# Nanobody design against a Methanospirillum nucleotide kinase

The target is a nucleotide kinase from Methanospirillum, and the sequence used may cover only one domain of it. The site is a surface of helices, strands and connecting loops that mixes hydrophobic and charged side chains.

Target sequence: MVNSMSNWKPPRFIITGEQGEGKTTLLLKILAELTNQGIRMQGIAAPGYFSDGIRSGFDILNVHSGRTVELCSAIPTANSTQYGRYYFRSEGLTFGKEILSQVPLPGQVDLLVIDEVGRFEIAGKVWGESIDHIMQTPRPPMIWTVRRSFVDAVTKRWPVQRQRIIDVGSENYDDFIDDMMNEIRLYRSETFHR

Starting nanobody (VHH): QVQLQESGGGLVQAGGSLRLSCAASGSLSSYNVMGWYRQAPGKQRELLASITGGGYTDYADSVKDRFTISRDNAKNTVYLQINSLKPEDTAVYYCNSRDLFSADPRQSYWGQGTQVTVSS

The predicted pose of the binder on its target:
Amino acid sequence: MVNSMSNWKPPRFIITGEQGEGKTTLLLKILAELTNQGIRMQGIAAPGYFSDGIRSGFDILNVHSGRTVELCSAIPTANSTQYGRYYFRSEGLTFGKEILSQVPLPGQVDLLVIDEVGRFEIAGKVWGESIDHIMQTPRPPMIWTVRRSFVDAVTKRWPVQRQRIIDVGSENYDDFIDDMMNEIRLYRSETFHR
Amino acid sequence: QVQLQESGGGLVQAGGSLRLSCAASGSLSSYNVMGWYRQAPGKQRELLASITGGGYTDYADSVKDRFTISRDNAKNTVYLQINSLKPEDTAVYYCNSRDLFSADPRQSYWGQGTQVTVSS
């Protein structure tokens, strides 16, 4: 007999805002607080780096191990492809895809992190195929960053039953973190008791 | 500001062992990542092992059966036990520290290094 918790599905949390409004900064702040609370996470973040006070590129951070590889640079680099003003490194793209390909084992991973999901992923590029696979397999709660203009398209491309969105401009994200903690507790209860 | 001091290097015969220590001065967050690297003459610096504040460890394939990283948060100290040493392990060994979720991903701190020399 299927019990009442068999219908629970992991939610998706979204931090939204425009480029340069601090989505990744808020994400990292939330991840730091969750880490202080013993939450185990897997996935990628793309923090920007600066030279002479100007954003000069982005890195890819493995949020579990802390390893970092350059994703893109404003300066031409070997083995890269230009998109807009940035040169994307093949090594950085491979690094991110390998992280996203890892199965988030129950009892070892409480949260999946994907920074950022946008128009390239919607079109099946960059992280798009990795996300397709993640959405088709069992997984924990997730947190994504998504540019404000793409939230509707992302939601249609990868639908979930339960989702909560916070804008990076919000003055109070404590309730957002509390919701994440509650969903993670439910996830832990479901995976360990089943 | 974090300062790192390595110790425990030296001369050892092949097959021997050393324990390297890295003492950190200053406050380390729970999401701090400590790592051990090495650099042999004429080669690039390579990551050997890392450990998060929560105790997650990661190892390079070349050393994962012989090296063990650990940390003592009460002493702000990270250790690298290096066993079954080979002449190829001869290098300067460096400690590194950074915050996992720093706003600047390139900000990190390095120690001055400790020499490990393995004789045949």

All structures and binding outcomes here were predicted by computation, and none was measured. Residues are numbered sequentially along each chain, without an antibody numbering scheme. Each variant was made from the best design so far, called the incumbent, and compared with it.

In the starting model, the binder's CDR1 met target A32 and N36, and CDR2 lay against target H64 and S65. CDR3 ran from a hydrophobic patch formed by target L28, L31, A32 and M41 across to target P47, Y49 and D59.

## The contacts of the three CDRs

Y56Q with R106I was predicted to render the binder far less potent at binding the target than the starting design. Binder Y56 in CDR2 had rested against target H64 and S65, while R106 in CDR3 had lain on target Y49 and formed a salt bridge with D59. The variant could not be placed reliably on the target. Loss of the aromatic ring or of the positive charge could have been responsible, and the starting design was kept.

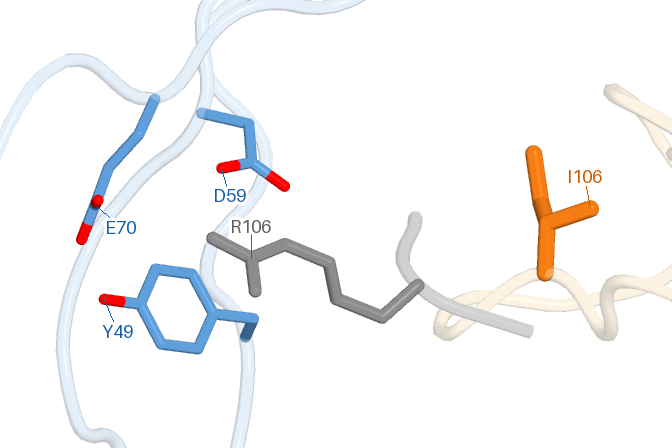
R106I near target Y49, D59 and E70, with the variant laid onto the earlier pose, the old side chain gray, the new one orange and target residues blue. Here and below, any dashes link polar atoms that lie close in one sampled model; only those that persist from model to model count as bonds in the text.

For Y31H with T52Y, the model output was severely impaired binding. Binder Y31 in CDR1 had contacted target A32, and T52 in CDR2 had only grazed target H64 and S65. Again no trustworthy pose emerged. Histidine offers less hydrophobic surface than tyrosine, and a large ring at 52 may have crowded the target, but neither effect was isolated. Both mutations were dropped.

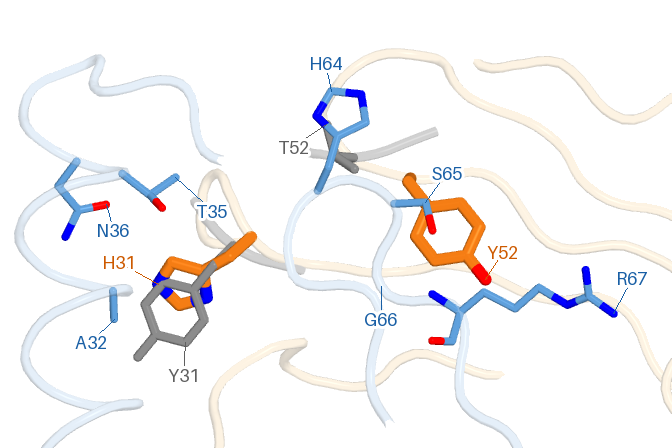
Y31H and T52Y with target A32, T35, N36 and H64 to R67.

The P105S variant was predicted to bind the target better. Proline at this CDR3 position had sat against target P47 and D59. Serine kept those contacts and added hydrogen bonds to the D59 side chain and the G48 backbone, including a backbone-to-backbone pairing. Proline has neither a backbone NH nor a hydroxyl, so supplying them probably let the loop pair with the target strand. Binder D104 also reached target F50 and binder R106 gained a salt bridge to target E70, while the binder's framework L47 lost touch with target R67. This variant became the incumbent.

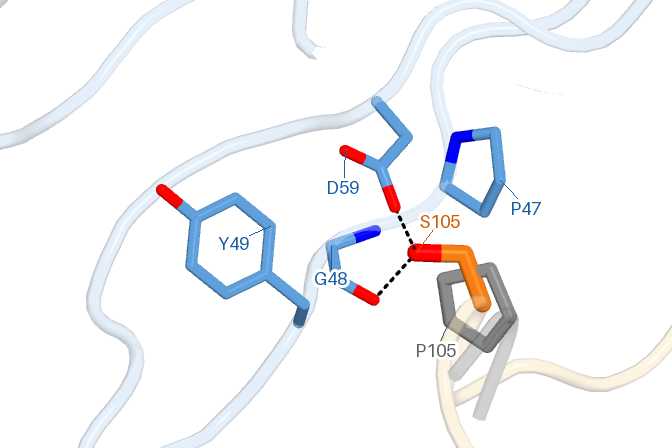
P105S beside target P47, G48, Y49 and D59.

## CDR3 along the target strands

Should L100P and S105I be adopted, the model indicated, the target would be held more weakly. Binder residue 100 moved from target G66 to L61. Isoleucine at 105 touched target P47 and L61 but made none of serine's hydrogen bonds, and the D104 contact with target F50 and the R106 bridge to target E70 disappeared. Undoing this polar network was a plausible cause, although proline may also have strained the loop. The incumbent stayed.

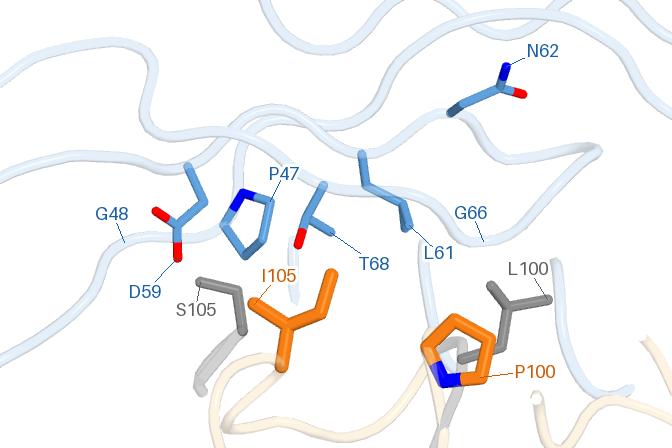
S105I and L100P among target P47, G48, D59, L61, N62, G66 and T68.

R98K with L100Y left the binder about as potent as the incumbent in the prediction. Binder R98 had hydrogen-bonded to the backbone of target G66, whereas lysine merely brushed T68. Tyrosine at 100 kept the contact with target G66 and added L61, and binder F101 reached target L61 and V63, but S105 lost a hydrogen bond to target G48. Extra packing may have offset the missing polar contacts. Neither mutation was carried forward.

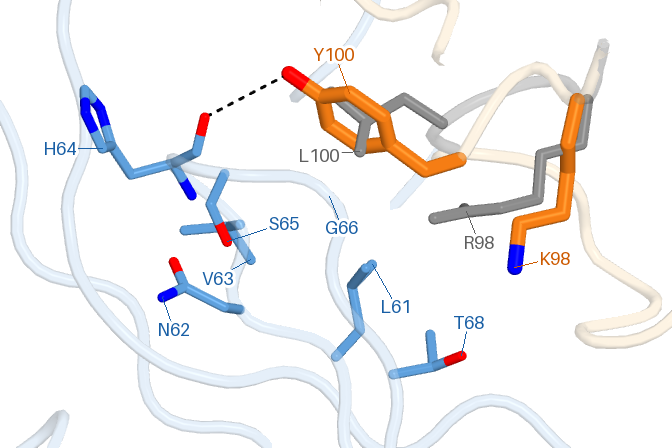
L100Y and R98K alongside target L61 to G66 and T68.

The model reported impaired binding for R106K. Lysine still lay against target Y49 and paired with D59, but the salt bridge to E70 was gone. Arginine's broad guanidinium group can span neighboring carboxylates more readily than lysine's amine, which suggested that shape mattered here as well as charge. Arginine was retained.

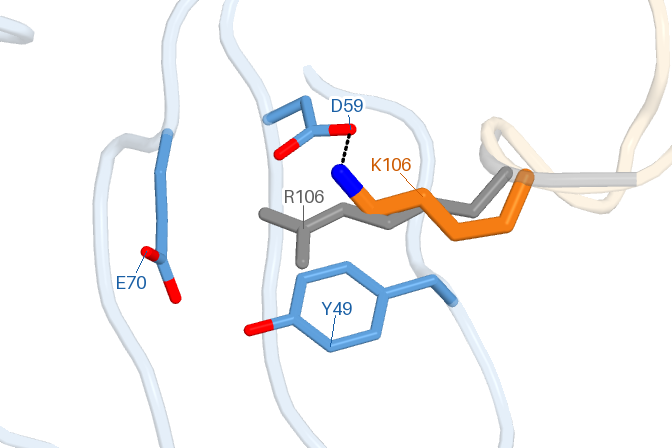
R106K with target Y49, D59 and E70.

The variant carrying Y56Q and R106L was computed to bind far worse. It gave up the binder's ring against target H64 and S65 and put an uncharged side chain where arginine had bridged target D59 and E70. No dependable pose was found. Leucine cannot pair with these acids, but with Y56Q again present the loss could not be assigned to position 106 alone. The variant was discarded.

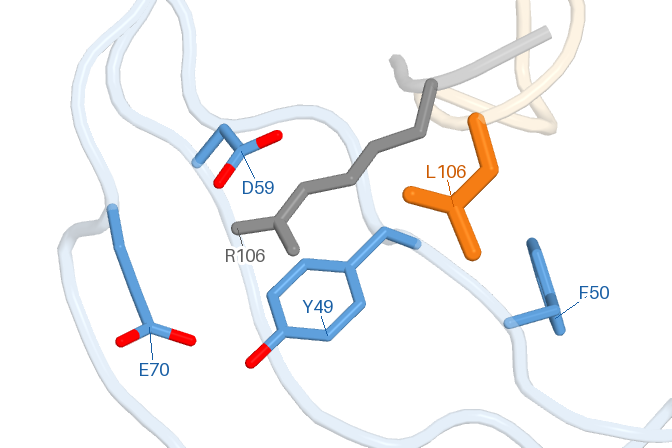
R106L, laid onto the earlier pose, near target Y49, F50, D59 and E70.

With D104Y and R106N adopted, the target was expected to be held much more weakly. Binder D104 had rested on target F50, and R106 had engaged target Y49, D59 and E70. Asparagine is polar but too short and too neutral to reproduce arginine's salt bridges. The model could not settle on a pose, so the effect of the new ring was unreadable, and the incumbent was unchanged.

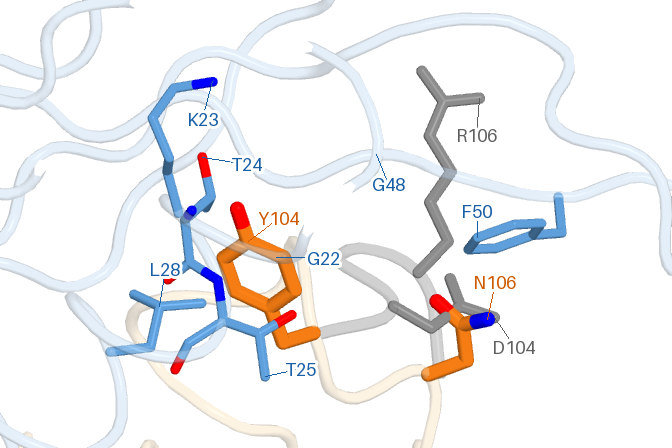
R106N and D104Y, laid onto the earlier pose, with target G22 to T25, L28, G48 and F50.

D104Y alone made the binder less potent in the prediction. Tyrosine contacted target F50 as aspartate had, but the neighboring binder S105 lost its backbone pairing with target G48. The larger side chain probably nudged the loop off the strand. Because this decline was milder than the previous one, R106N appeared to have added substantial harm there. D104 was kept.

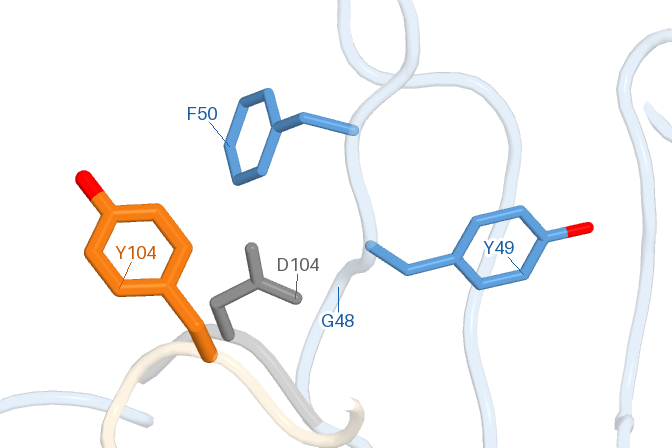
D104Y next to target G48, Y49 and F50.

## CDR1, CDR2 and the flanks of CDR3

Model output for S30D with Y56F was impaired binding. Binder S30 in CDR1 had hydrogen-bonded to target N36, which aspartate scarcely reached. Phenylalanine at 56 preserved the packing on target H64 and S65. The lost hydrogen bond was the more visible change, though a cost from removing the tyrosine hydroxyl could not be excluded. Neither mutation was adopted.

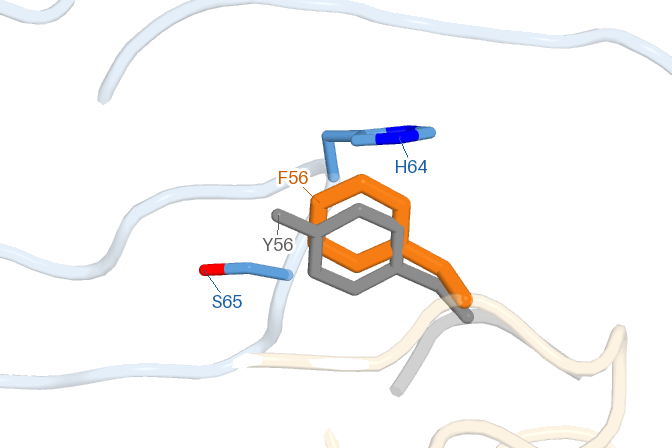
Y56F against target H64 and S65.

The G54Q and Q107E variant was predicted to bind better. Binder G54 in CDR2 had made no lasting contact, whereas glutamine reached target T35 and hydrogen-bonded to the backbone of I39. Binder Y31 also gained contacts with target T35 and N36. Position 107 in CDR3 stayed clear of the target before and after. The contacts pointed toward the added reach at 54, but the mutations were not separated, and both entered the new incumbent.

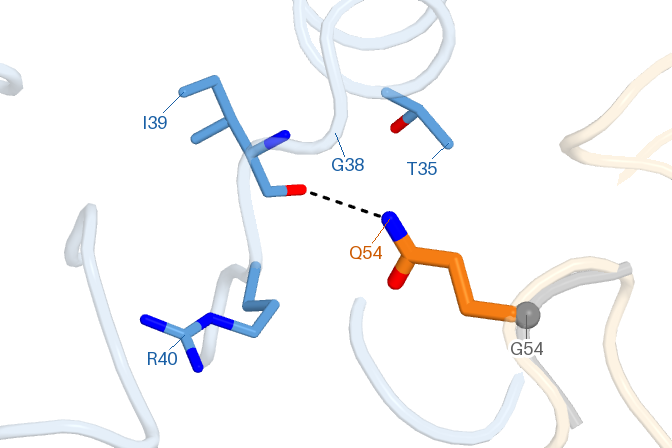
G54Q with target T35, G38, I39 and R40.

Adopting T52Q and R106V was expected to leave the target far more weakly held. The pose shifted, and binder residue 52 left target S65 to hydrogen-bond with the backbones of G66 and T68. Valine at 106 paired through its backbone with target F50 but gave up Y49 and the salt bridges to D59 and E70. Binder L100 and D104 also lost their packing. The new hydrogen bonds apparently could not make up for a displaced CDR3, and the incumbent stood.

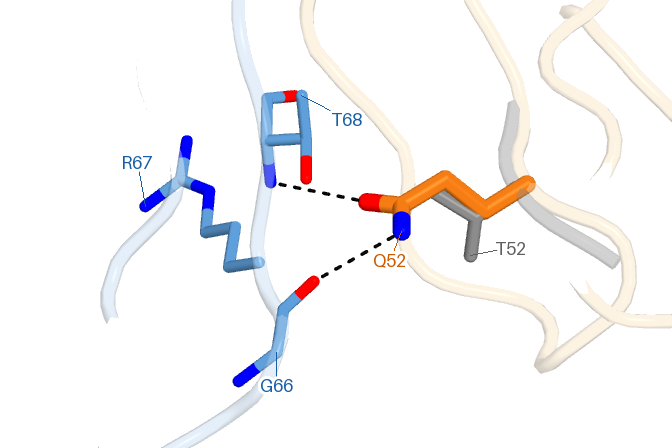
T52Q near target G66, R67 and T68, with the old binder laid onto the new pose.

Y31L with S105N was predicted to render the binder much less potent. Leucine at binder position 31 kept target A32 and T35 but lost N36. Asparagine at 105 still touched target P47 and hydrogen-bonded to D59, yet no longer bonded to G48. Binder Q54 also came away from target T35 and I39. Asparagine may have been too large for serine's close approach to the strand, although the smaller side chain at 31 could have contributed. Both mutations were dropped.

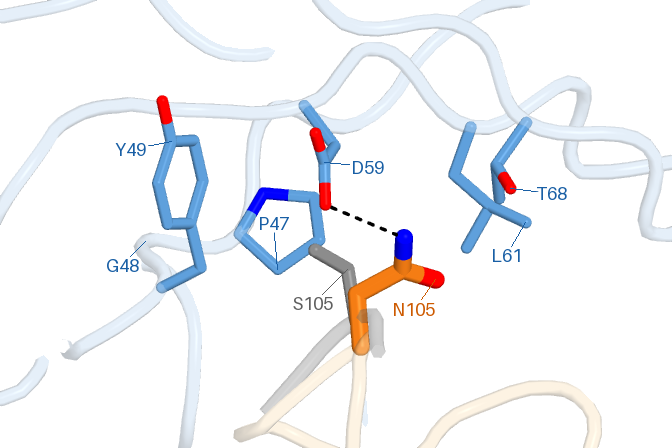
S105N among target P47, G48, Y49, D59, L61 and T68.

## The CDR3 tip and its surroundings

The model gave improved binding for F101G with A103Q. Binder F101 had covered target L28, L31, A32 and M41, while glycine instead made a backbone hydrogen bond to T25. Binder A103 had only skimmed target L28, G48 and F50, whereas glutamine packed on F50 and hydrogen-bonded through the backbone to R55.

The pose shifted as well. Binder Y31 moved from target A32 and T35 onto L28, L31 and L61, and binder S30 lost its bond to target N36. Removing the phenylalanine seems to have let the CDR1 tyrosine take over part of the hydrophobic patch. Neither mutation was tested alone, and the pair became the incumbent.

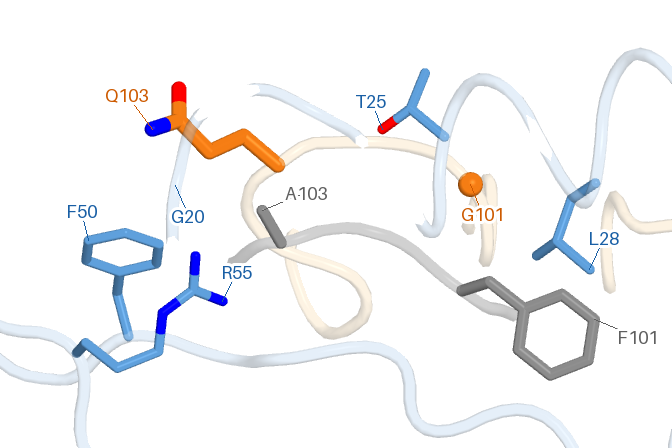
F101G and A103Q with target G20, T25, L28, F50 and R55, the old binder laid onto the new pose.

The S29P and R106D variant was computed to bind far worse. Binder position 29 in CDR1 had no stable target contact with either residue. Aspartate at 106 lost target Y49 and the D59 salt bridge and barely reached F50, while binder Y31, L100 and Q103 each lost packing. Repulsion from target D59 was a likely cause, though proline may also have altered CDR1. The incumbent was retained.

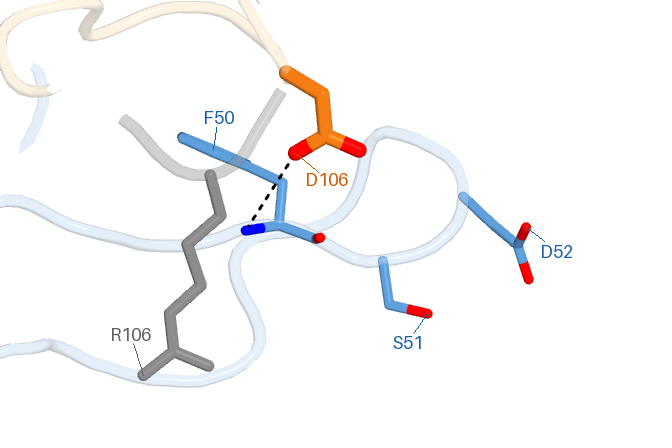
R106D near target F50, S51 and D52, with the old binder laid onto the new pose.

With S102R in place, the target was expected to be held about equally tightly. Serine and arginine at this CDR3 position both made only glancing contact with target T25. The longer, charged side chain apparently found no partner, and it was not carried forward.

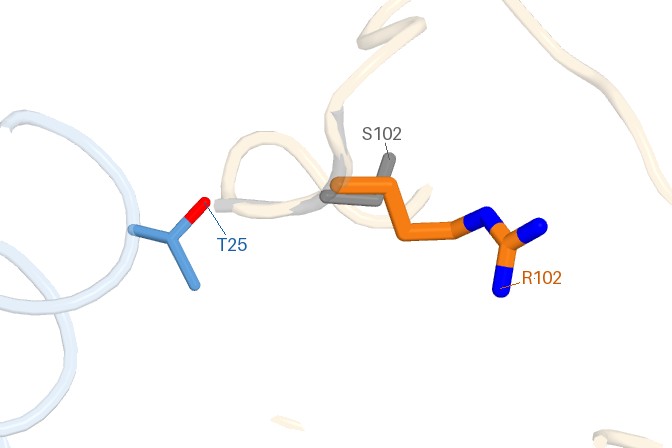
S102R beside target T25.

L100V with G101F was predicted to make the binder far less potent. Binder L100 had packed on target L61 and T68, which the shorter valine hardly reached. The restored phenylalanine lost glycine's bond to target T25 and lay on L28 and K29 without regaining its whole original patch. Binder Y31 lost target L31, and binder Q103 lost target F50. The ring may have competed with Y31 for space, but its effect could not be separated from that of L100V. Both were dropped.

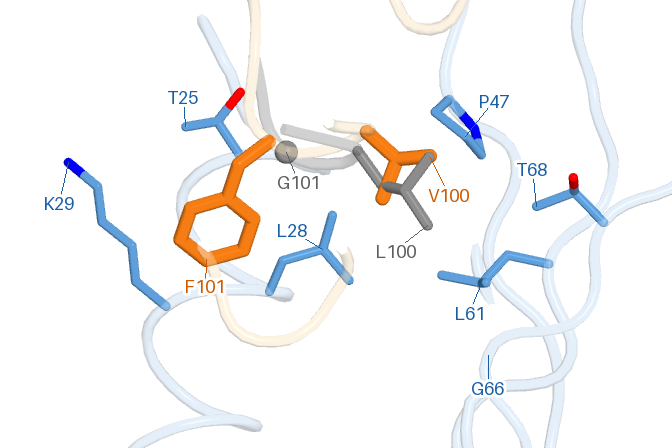
L100V and G101F with target T25, L28, K29, P47, L61, G66 and T68.

## The resulting interface

The best design overall carried G54Q, F101G, A103Q, P105S and Q107E. It was predicted to bind far better than the starting design, and its interface was modelled with confidence.

Final sequence: QVQLQESGGGLVQAGGSLRLSCAASGSLSSYNVMGWYRQAPGKQRELLASITGQGYTDYADSVKDRFTISRDNAKNTVYLQINSLKPEDTAVYYCNSRDLGSQDSRESYWGQGTQVTVSS

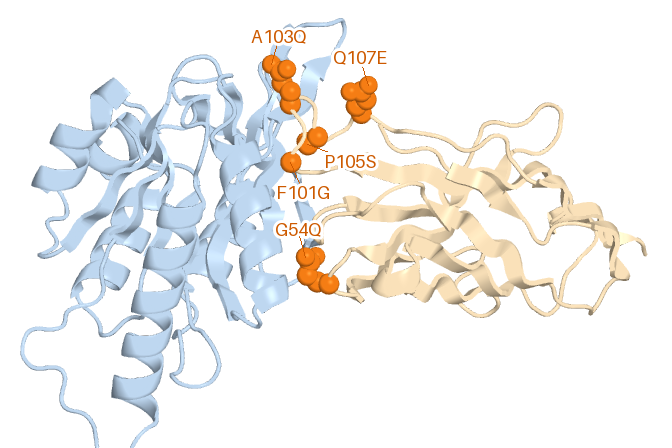
The final complex, with the target pale blue, the binder pale orange and side chains that differ from the start as orange spheres.

The predictions favored a CDR3 laid along target P47 to F50. Binder position 105 suited a small residue with a free backbone NH, with serine pairing to target G48. Position 106 suited arginine, lying on target Y49 and bridging to D59. Binder Q103 and D104 gathered around target F50, and a flexible G101 approached target T25.

On the hydrophobic side, the models favored tyrosine at binder position 31, against target L28, L31, L61 and V63, and a side chain with leucine's reach at 100, against target L61 and T68. CDR2 ended up along target H64 to R67: binder T52 hydrogen-bonded to the S65 backbone, Q54 had moved onto H64 and S65, and the Y56 side chain lay by S65 and R67, with a hydrogen bond to R67.

The predictions argued most consistently against replacing binder R106, since even lysine fell short. They also disfavored tyrosine at 104 and, on evidence from paired mutations only, larger side chains at 52 or 105 and a return to phenylalanine at 101 once Y31 occupied the hydrophobic patch.